# Mutating a nanobody against ribose-5-phosphate isomerase B

The target is ribose-5-phosphate isomerase B from Gemmatimonadota.

Target sequence: MAHPGERIPIASDHAGFELKERLRTVLSEMGYSVDDIGTHSTASTDYPDYAHPLSQQVSDGAVQRGVLLCGTGLGMSYVANRYPGVRAAVSWSPEIAALARKHNDANVLVLPARFVSDEDAIAILRTWLETPFEGGRHQGRVAKIEQTNEHGDDTPGSGA

Starting nanobody, numbered sequentially along its chain: QVQLVESGGGLVQPGGSLRLSCAASGISFILNKVGWYRQAPGKQRELVARSYSTGSTSYADSVKGRFTISRDNDKSTVYLQMNSLKPEDTAVYYCNIIQYDDETDREIHSWGQGTQVTVSS

The predicted pose of the binder on its target:
């Protein structure tokens, strides 16, 4: 599909820095407008400082998709998934990335930089970017992610 | 203590094959990155192949399609199958294991002594 300058924020902590620099180049070569939030060196950092700004942009709809990297990917995913409408998926193979798109409509890719090669990370990224959401039965399941805790409030007013 | 012992190097004709082995003691492979580097005379040591604990692998561009890294976690051994060898593959080959040190948030490299591979007619 066309990539007509779509803006993609990318962020990492120190463990993901070198892979992030490689993926910035790949994204640019694919035609995306890359917004590098950081980190900008291998100096030790705290992953929430990078996950929050990226996740806010996806949650607000300022961008459609984003990429996060850290050592295991787990911390980045914990932060990102606290944001309404964000579906962050830790992916360590192209198959997981494809299914995260097809079945779960993942809008933030999280890469575990200590556990994948550059080549596999690139394949994961391309697969994630190029795989559409399948909809159908998956649409209803994904919609339930955003359900609120309404069980204790029986206020009438809106029909469904 | 981590000890890495390489074997399988030697002299081979162009187009030939060799299989390098590296036996480790004092460390479990299952949690660690393992790999092979090489150093030709007058050149910097370069990564040849790496195996990640997830099964992910990487290769230098110059060896893709010709070399295959594999590991046997039960034997704590990493292998490098080298096919279609070329004179430019001549180097000392080093086994490498990378551990993550939780206390310092750094990766720690351990190295073997190296095994010579020479490709000449």
């Amino acid at each position: 599909m066309a990539h007509p300058g779509e803006r993609i924020p990318i962020a990492s902590d120190h463990a993901g820095f070198e892979l992030k620099e490689r993926l910035r180049t790949v994204l640019s070569e694919m035609g995306y407008s890359v917004d590098d939030i950081g980190t900008h060196s291998t100096a030790s950092t705290d992953y929430p400082d990078y996950a929050h700004p990226l996740s806010q942009q996806v949650s607000d709809g300022a961008v459609q998709r984003g990429v996060l990297l850290c050592g295991t990917g787990l911390g980045m995913s914990y932060v990102a998934n606290r944001y309404p409408g964000v579906r962050a998926a830790v992916s360590w193979s192209p198959e997981i990335a494809a299914l995260a798109r097809k079945h779960n409509d993942a809008n933030v890719l999280v890469l575990p930089a200590r556990f994948v090669s550059d080549e596999d990370a690139i394949a994961i990224l391309r697969t994630w970017l190029e795989t559409p959401f399948e909809g159908g039965r998956h649409q209803g399941r994904v919609a339930k992610i955003e359900q609120t805790n309404e069980h204790g409030d029986d206020t009438p007013g809106s029909g469904a | 203590q981590v000890q890495l012992v390489e074997s399988g190097g030697g002299l081979v004709q162009p187009g030939g094959s060799l299989r390098l082995s590296c036996a480790a003691s004092g460390i479990s492979f299952i949690l660690n990155k393992v790999g092979w580097y090489r150093q030709a005379p007058g050149k910097q040591r370069e990564l040849v192949a790496r195996s990640y604990s997830t099964g992910s692998t990487s290769y230098a561009d110059s060896v893709k399609g010709r070399f295959t890294i594999s590991r046997d976690n039960d034997k704590s051994t990493v292998y490098l199958q080298m096919n279609s060898l070329k004179p430019e593959d001549t180097a000392v080959y080093y086994c490498n294991i990378i551990q993550y040190d939780d206390e310092t948030d750094r990766e720690i490299h351990s190295w073997g002594q190296g095994t010579q591979v020479t490709v000449s007619s």

Every structure and outcome here is a computed prediction, not a laboratory measurement.

## Design 1: Tyr100Val/Arg106Leu

Problem: Would you expect Tyr100Val/Arg106Leu to help this binder engage the target?

Solution: Yes, it is predicted to help. In the binder's CDR3, Val100 packs against target Arg114 as tyrosine did. Arg106 had no steady contact, whereas Leu106 grazes target His14, Thr42 and Arg114. Binder Asp105 also gains a salt bridge and a backbone hydrogen bond to Arg114. Removing a positive charge near that arginine may help, though neither mutation is tested alone. This design becomes the parent.

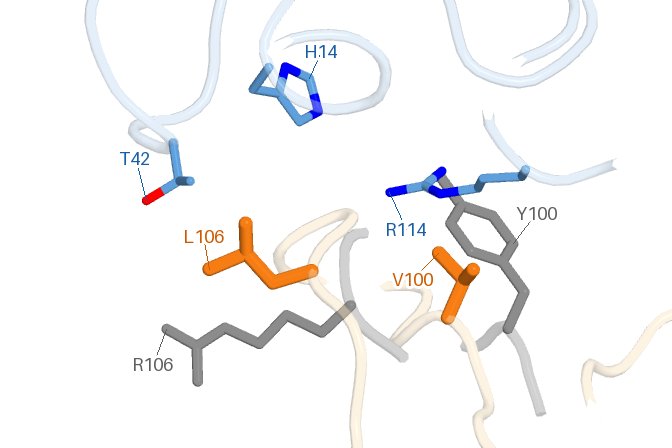
Tyr100Val/Arg106Leu, with old side chains in gray, new ones in orange, and target His14, Thr42 and Arg114 in blue. In every panel, a dashed line is a polar contact in that particular model; the description keeps to bonds found in a majority of the models.

## Design 2: Glu107Asp

Problem: Should Glu107Asp be avoided?

Solution: Not necessarily; it is predicted to be neutral. The shorter CDR3 acid keeps the salt bridge to target Arg114. In CDR2, binder Ser56 loses its packing on target Val116 and its hydrogen bonds to Ser117, at no evident cost. The parent stays.

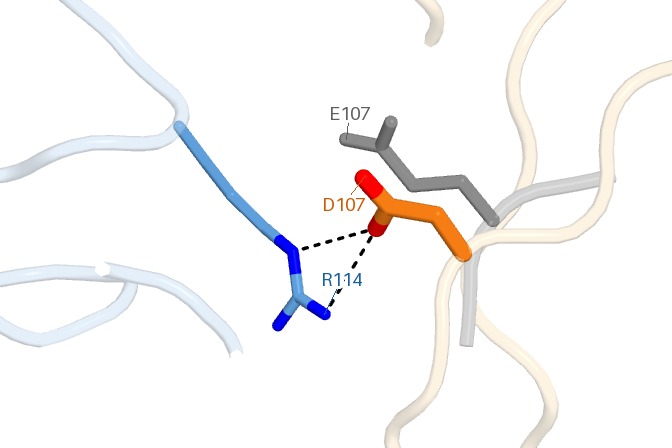
Glu107Asp beside target Arg114.

## Design 3: Leu106Gln

Problem: What does Leu106Gln do to the strength of the complex?

Solution: Nothing notable, in the prediction. Leucine brushes target His14, Thr42 and Arg114, while polar glutamine brushes only Thr42. Such light contacts apparently contribute little, and the parent keeps leucine.

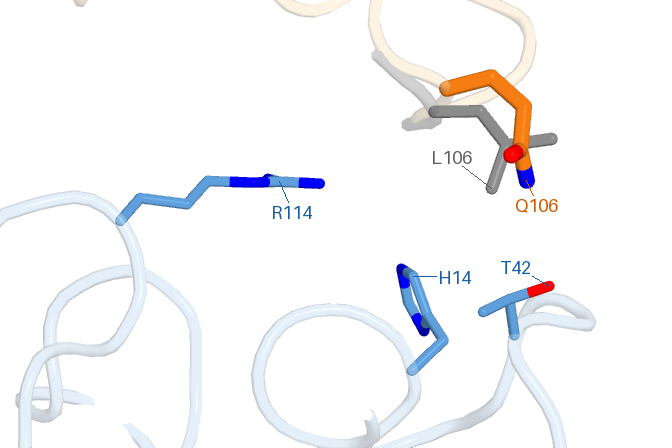
Leu106Gln with target His14, Thr42 and Arg114.

## Design 4: Lys33Glu/Thr57Gln

Problem: Does Lys33Glu/Thr57Gln hurt binding?

Solution: Yes, predicted binding suffers badly. In the parent, Lys33 of CDR1 lightly touches target Arg114, and the backbone of Thr57 in CDR2 hydrogen-bonds to target Ser117. The mutant cannot be placed reliably, so its contacts offer no explanation. An acid near an arginine might look attractive, but this pair is discarded.

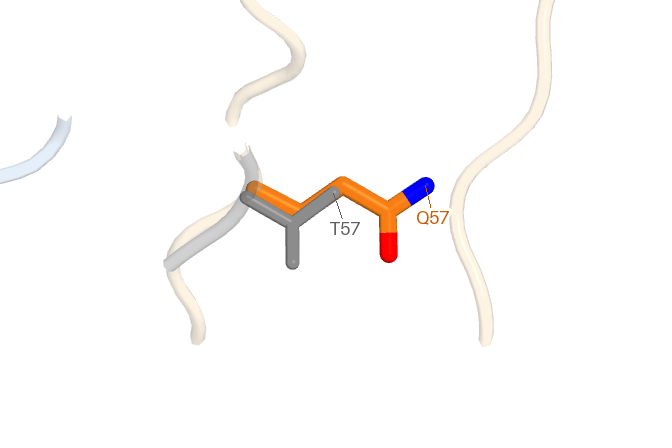
Thr57Gln, with no target residue close enough to draw.

## Design 5: Asp105Glu

Problem: Briefly, how does Asp105Glu affect binding?

Solution: It is predicted to impair it. The parent's Asp105 packs against and hydrogen-bonds to target His14, and holds Arg114 through a salt bridge and a backbone hydrogen bond. With glutamate, the binder's position becomes uncertain. The charge is unchanged, so the extra methylene probably spoils the fit. Aspartate stays.

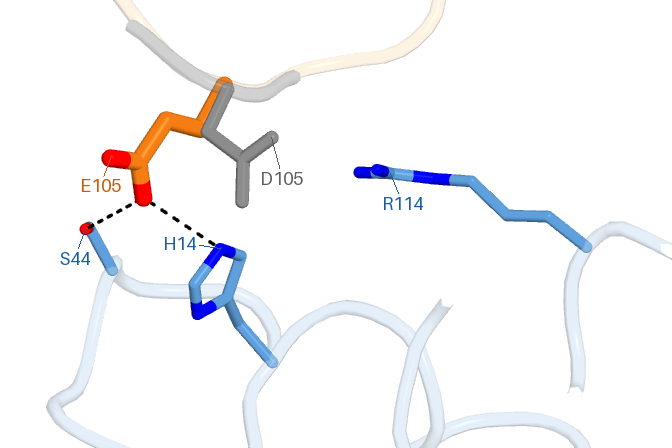
Asp105Glu with target His14, Ser44 and Arg114.

## Design 6: Tyr59Ser

Problem: Would you expect Tyr59Ser to help the binder engage the target?

Solution: No, it should hinder engagement, according to the prediction. Tyr59 in CDR2 has no steady target contact, yet the serine version finds no dependable pose. Contacts do not explain this; the ring may support the nanobody's own structure. Tyrosine stays.

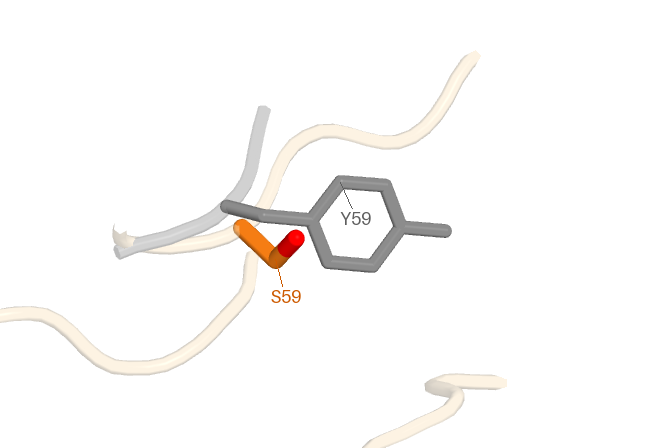
Tyr59Ser, with no target residue near enough to show.

## Design 7: Leu106Met

Problem: Should Leu106Met be avoided?

Solution: Not necessarily; predicted binding is about the same. Methionine skims target His14 and Thr42 as leucine does, and touches Ser44 instead of Arg114. As with glutamine, one set of light contacts replaces another. The parent is unchanged.

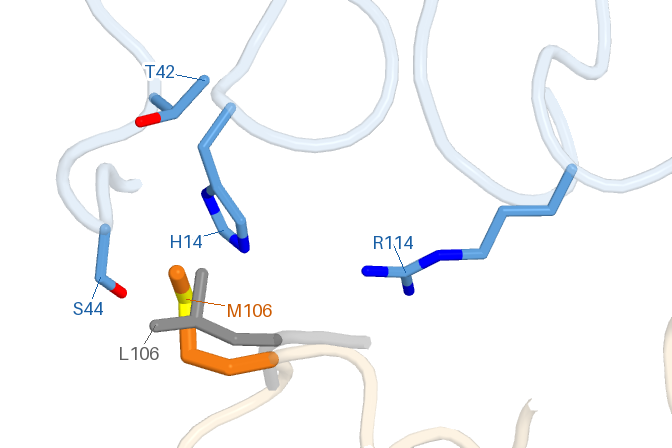
Leu106Met with target His14, Thr42, Ser44 and Arg114.

## Design 8: Lys33Arg/Ser58Ala

Problem: What does Lys33Arg/Ser58Ala do to the strength of the complex?

Solution: It strengthens the modelled complex. Where Lys33 only grazed target Arg114, Arg33 packs against it. Their like charges sit close together, but flat guanidinium groups can stack, which may offset the repulsion. In CDR2, Ala58 touches target Ser117 as lightly as serine did. Either mutation could contribute, and both enter the parent.

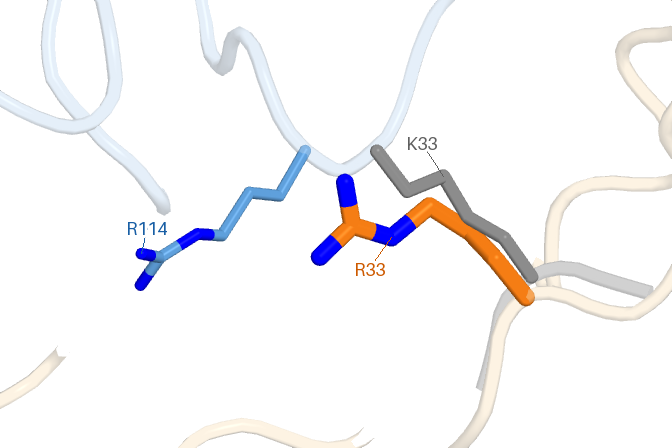
Lys33Arg beside target Arg114.

## Design 9: Ser53Pro

Problem: Does Ser53Pro hurt binding?

Solution: No, it is expected to help. Ser53 in CDR2 makes only glancing contact with target Phe115, whereas proline packs against it. Proline's nonpolar ring suits an aromatic neighbor and may also stiffen the loop. This becomes the parent.

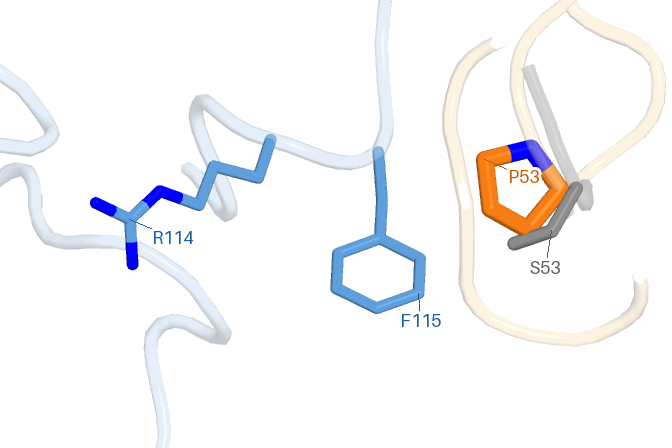
Ser53Pro with target Arg114 and Phe115.

## Design 10: Arg33Glu/Leu106Val

Problem: In short, what does Arg33Glu/Leu106Val mean for binding?

Solution: A large predicted loss. Glu33 only brushes target Arg114, where arginine packed. Leu106, which in this parent packs on target His14 and Ser44, gives way to a valine with no steady contact. Backbone hydrogen bonds from binder Thr104 to target Ser44 and from binder Asp105 to target His14 also vanish, although Asp105 no longer sits near the like charge of target Asp13. Both shorter side chains may lack the necessary reach. Neither is kept.

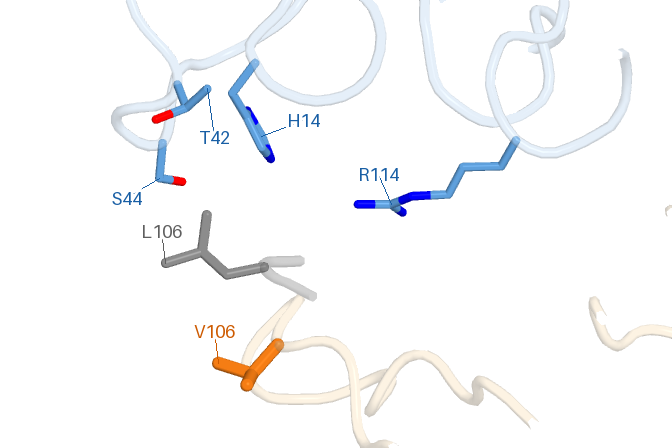
Leu106Val with target His14, Thr42, Ser44 and Arg114.

## Design 11: Tyr59Asn/Asp105Phe

Problem: Would you expect Tyr59Asn/Asp105Phe to help engagement?

Solution: No, it is predicted to hinder it severely. Binder position 59 still has no steady contact. Phe105 retains only the backbone hydrogen bond to target Arg114, giving up the salt bridge and the contacts with His14, and binder Leu106 stops packing on His14 too. An aromatic ring cannot supply the acid's charge, but Tyr59 has also proved sensitive, so the blame may be shared. The parent stays.

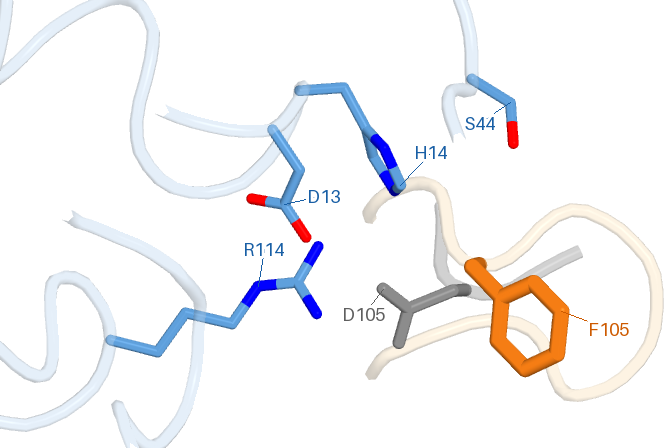
Asp105Phe with target Asp13, His14, Ser44 and Arg114.

## Design 12: Tyr52Pro/Asp105Gly

Problem: Should Tyr52Pro/Asp105Gly be avoided?

Solution: Yes, predicted binding drops sharply. Tyr52 in CDR2 lies against target Arg114, Phe115, Val116 and Ser117, while binder Asp105 links His14 and Arg114. The mutant has no trustworthy placement, plausibly because proline cannot cover that stretch and glycine has no side chain to offer. Both mutations are dropped.

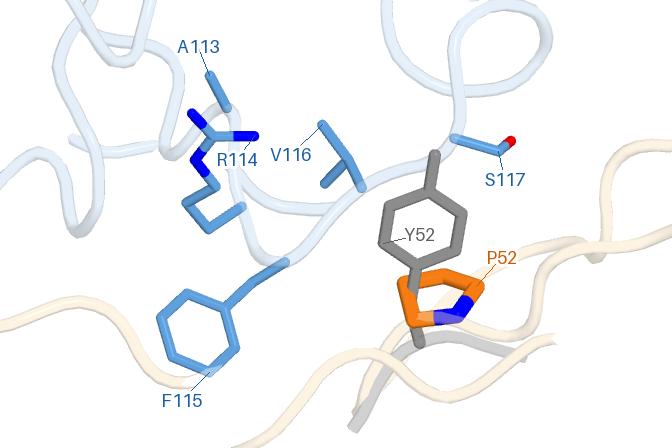
Tyr52Pro with the target loop from Ala113 to Ser117.

## Design 13: Asp105Gln

Problem: What does Asp105Gln do to the strength of the complex?

Solution: It weakens the predicted complex. Glutamine keeps the backbone hydrogen bond to target Arg114 but loses the salt bridge and the His14 contacts. Binder Thr104 also loses its bond to target Ser44. Escaping the like charge of target Asp13 evidently does not compensate. Together with the glutamate result, this suggests a need for a short acid, and aspartate remains.

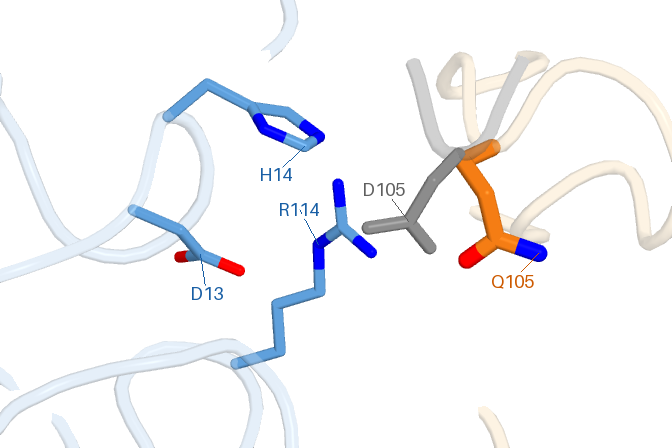
Asp105Gln with target Asp13, His14 and Arg114.

## Design 14: Ala58Val

Problem: Does Ala58Val hurt binding?

Solution: Yes, it hurts in the model. Valine touches target Ser117 as lightly as alanine does, but its neighbors suffer. Binder Tyr52 stops packing on target Arg114, and binder Ser56 loses its packing on Val116 and its hydrogen bond to the Ser117 backbone. The bulkier, branched side chain may nudge CDR2 out of place. Alanine stays.

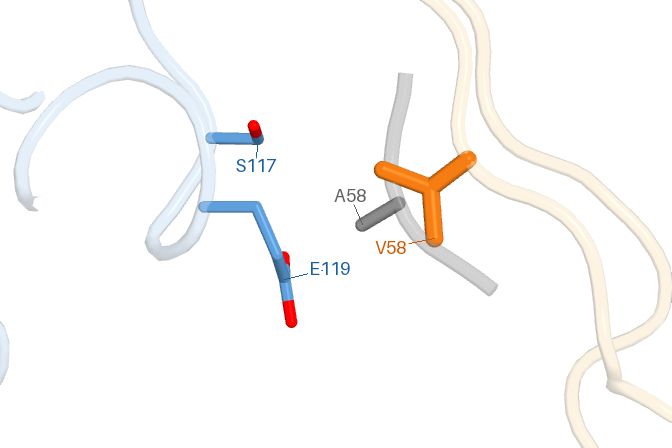
Ala58Val with target Ser117 and Glu119.

## Design 15: Glu107Asp

Problem: Briefly, how does Glu107Asp affect binding in the current parent?

Solution: It improves predicted binding. Either acid forms a salt bridge with target Arg114, so that contact does not explain the gain. Unlike in Design 2, binder Ser56 loses no contacts, and the parent now carries Arg33, Pro53 and Ala58. A mutation's effect can depend on its background. Asp107 is carried forward.

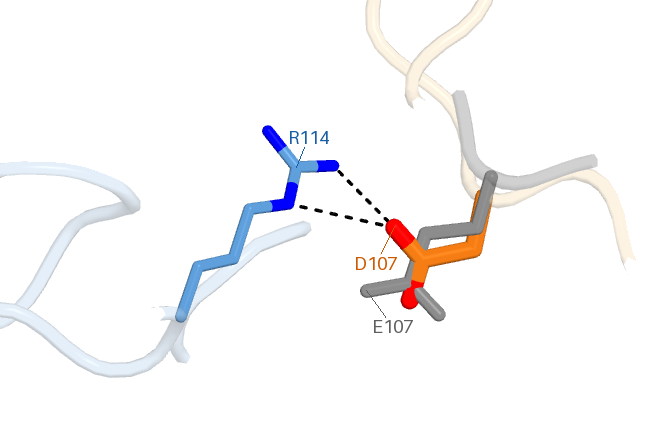
Glu107Asp next to target Arg114.

## Design 16: Arg33Lys/Tyr52His

Problem: Would you expect Arg33Lys/Tyr52His to help engagement?

Solution: No, it is predicted to hinder it greatly. The parent packs Arg33 on target Arg114 and Tyr52 along Arg114 to Ser117, whereas the mutant settles into no reliable pose. Earlier parents tolerated Lys33, which casts suspicion on the smaller, more polar histidine, though it is not tested alone. The parent stays.

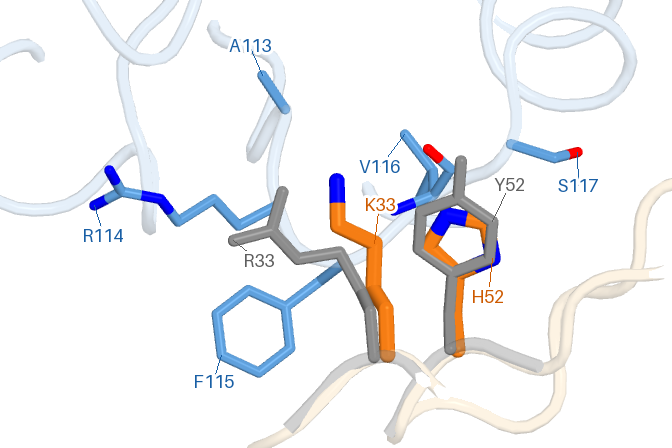
Arg33Lys/Tyr52His with target residues Ala113 to Ser117.

## Design 17: Pro53Thr/Asp105Trp

Problem: Should Pro53Thr/Asp105Trp be avoided?

Solution: Yes, predicted binding falls steeply. Thr53 only grazes target Phe115, where proline packed. Trp105 preserves the backbone hydrogen bonds to target His14 and Arg114, but loses the salt bridge and the other His14 contacts. Both losses probably matter, and neither mutation is kept.

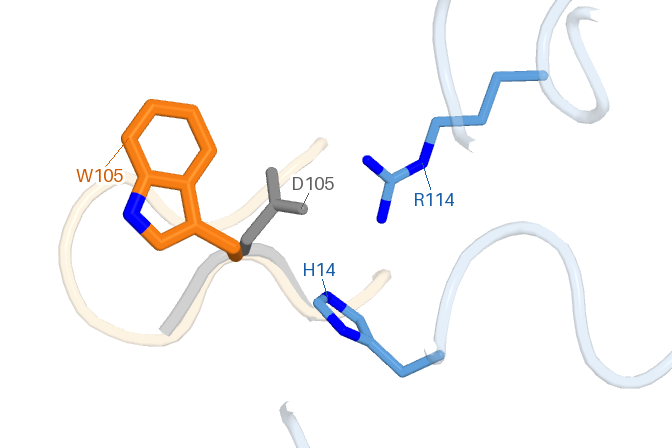
Asp105Trp with target His14 and Arg114.

## The final design

The best is Design 15, carrying Lys33Arg/Ser53Pro/Ser58Ala/Tyr100Val/Arg106Leu/Glu107Asp. It is predicted to bind far better than the starting nanobody, with a confidently modelled interface.

Final sequence: QVQLVESGGGLVQPGGSLRLSCAASGISFILNRVGWYRQAPGKQRELVARSYPTGSTAYADSVKGRFTISRDNDKSTVYLQMNSLKPEDTAVYYCNIIQVDDETDLDIHSWGQGTQVTVSS

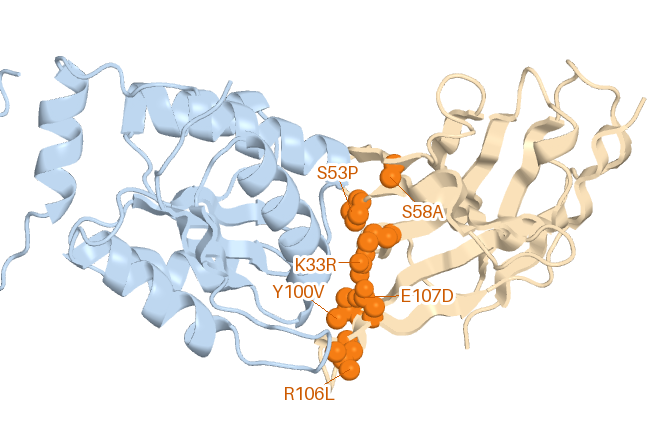
The final complex, with the target in pale blue, the binder in pale orange, and side chains that differ from the start as orange spheres.

## What this target wants from a binder

The predictions favor surrounding target Arg114 with both acids and packing partners. Binder Asp105 and Asp107 supply salt bridges, while Arg33, Tyr52 and Val100 pack against it. Asp105 also holds target His14, and every replacement tried there belongs to a poorer design. Beside it, binder Leu106 packs on target His14 and Ser44, although glutamine and methionine serve equally well in an earlier parent.

Along the target loop from Phe115 to Ser117, the predictions favor the broad ring of binder Tyr52, Pro53 against Phe115, and a small residue at position 58. Binder Thr54, Ser56 and Thr57 provide hydrogen bonds to this loop, Ser56 also reaches target Asp120, and framework Lys64 pairs with target Glu119.

In the binder, the predictions argue against lengthening or neutralizing Asp105, putting valine at 58, or trimming Tyr59 despite its lack of steady target contact. Glutamate at 33, valine at 106 and replacements of Tyr52 also look unfavorable, though each is seen only alongside another mutation.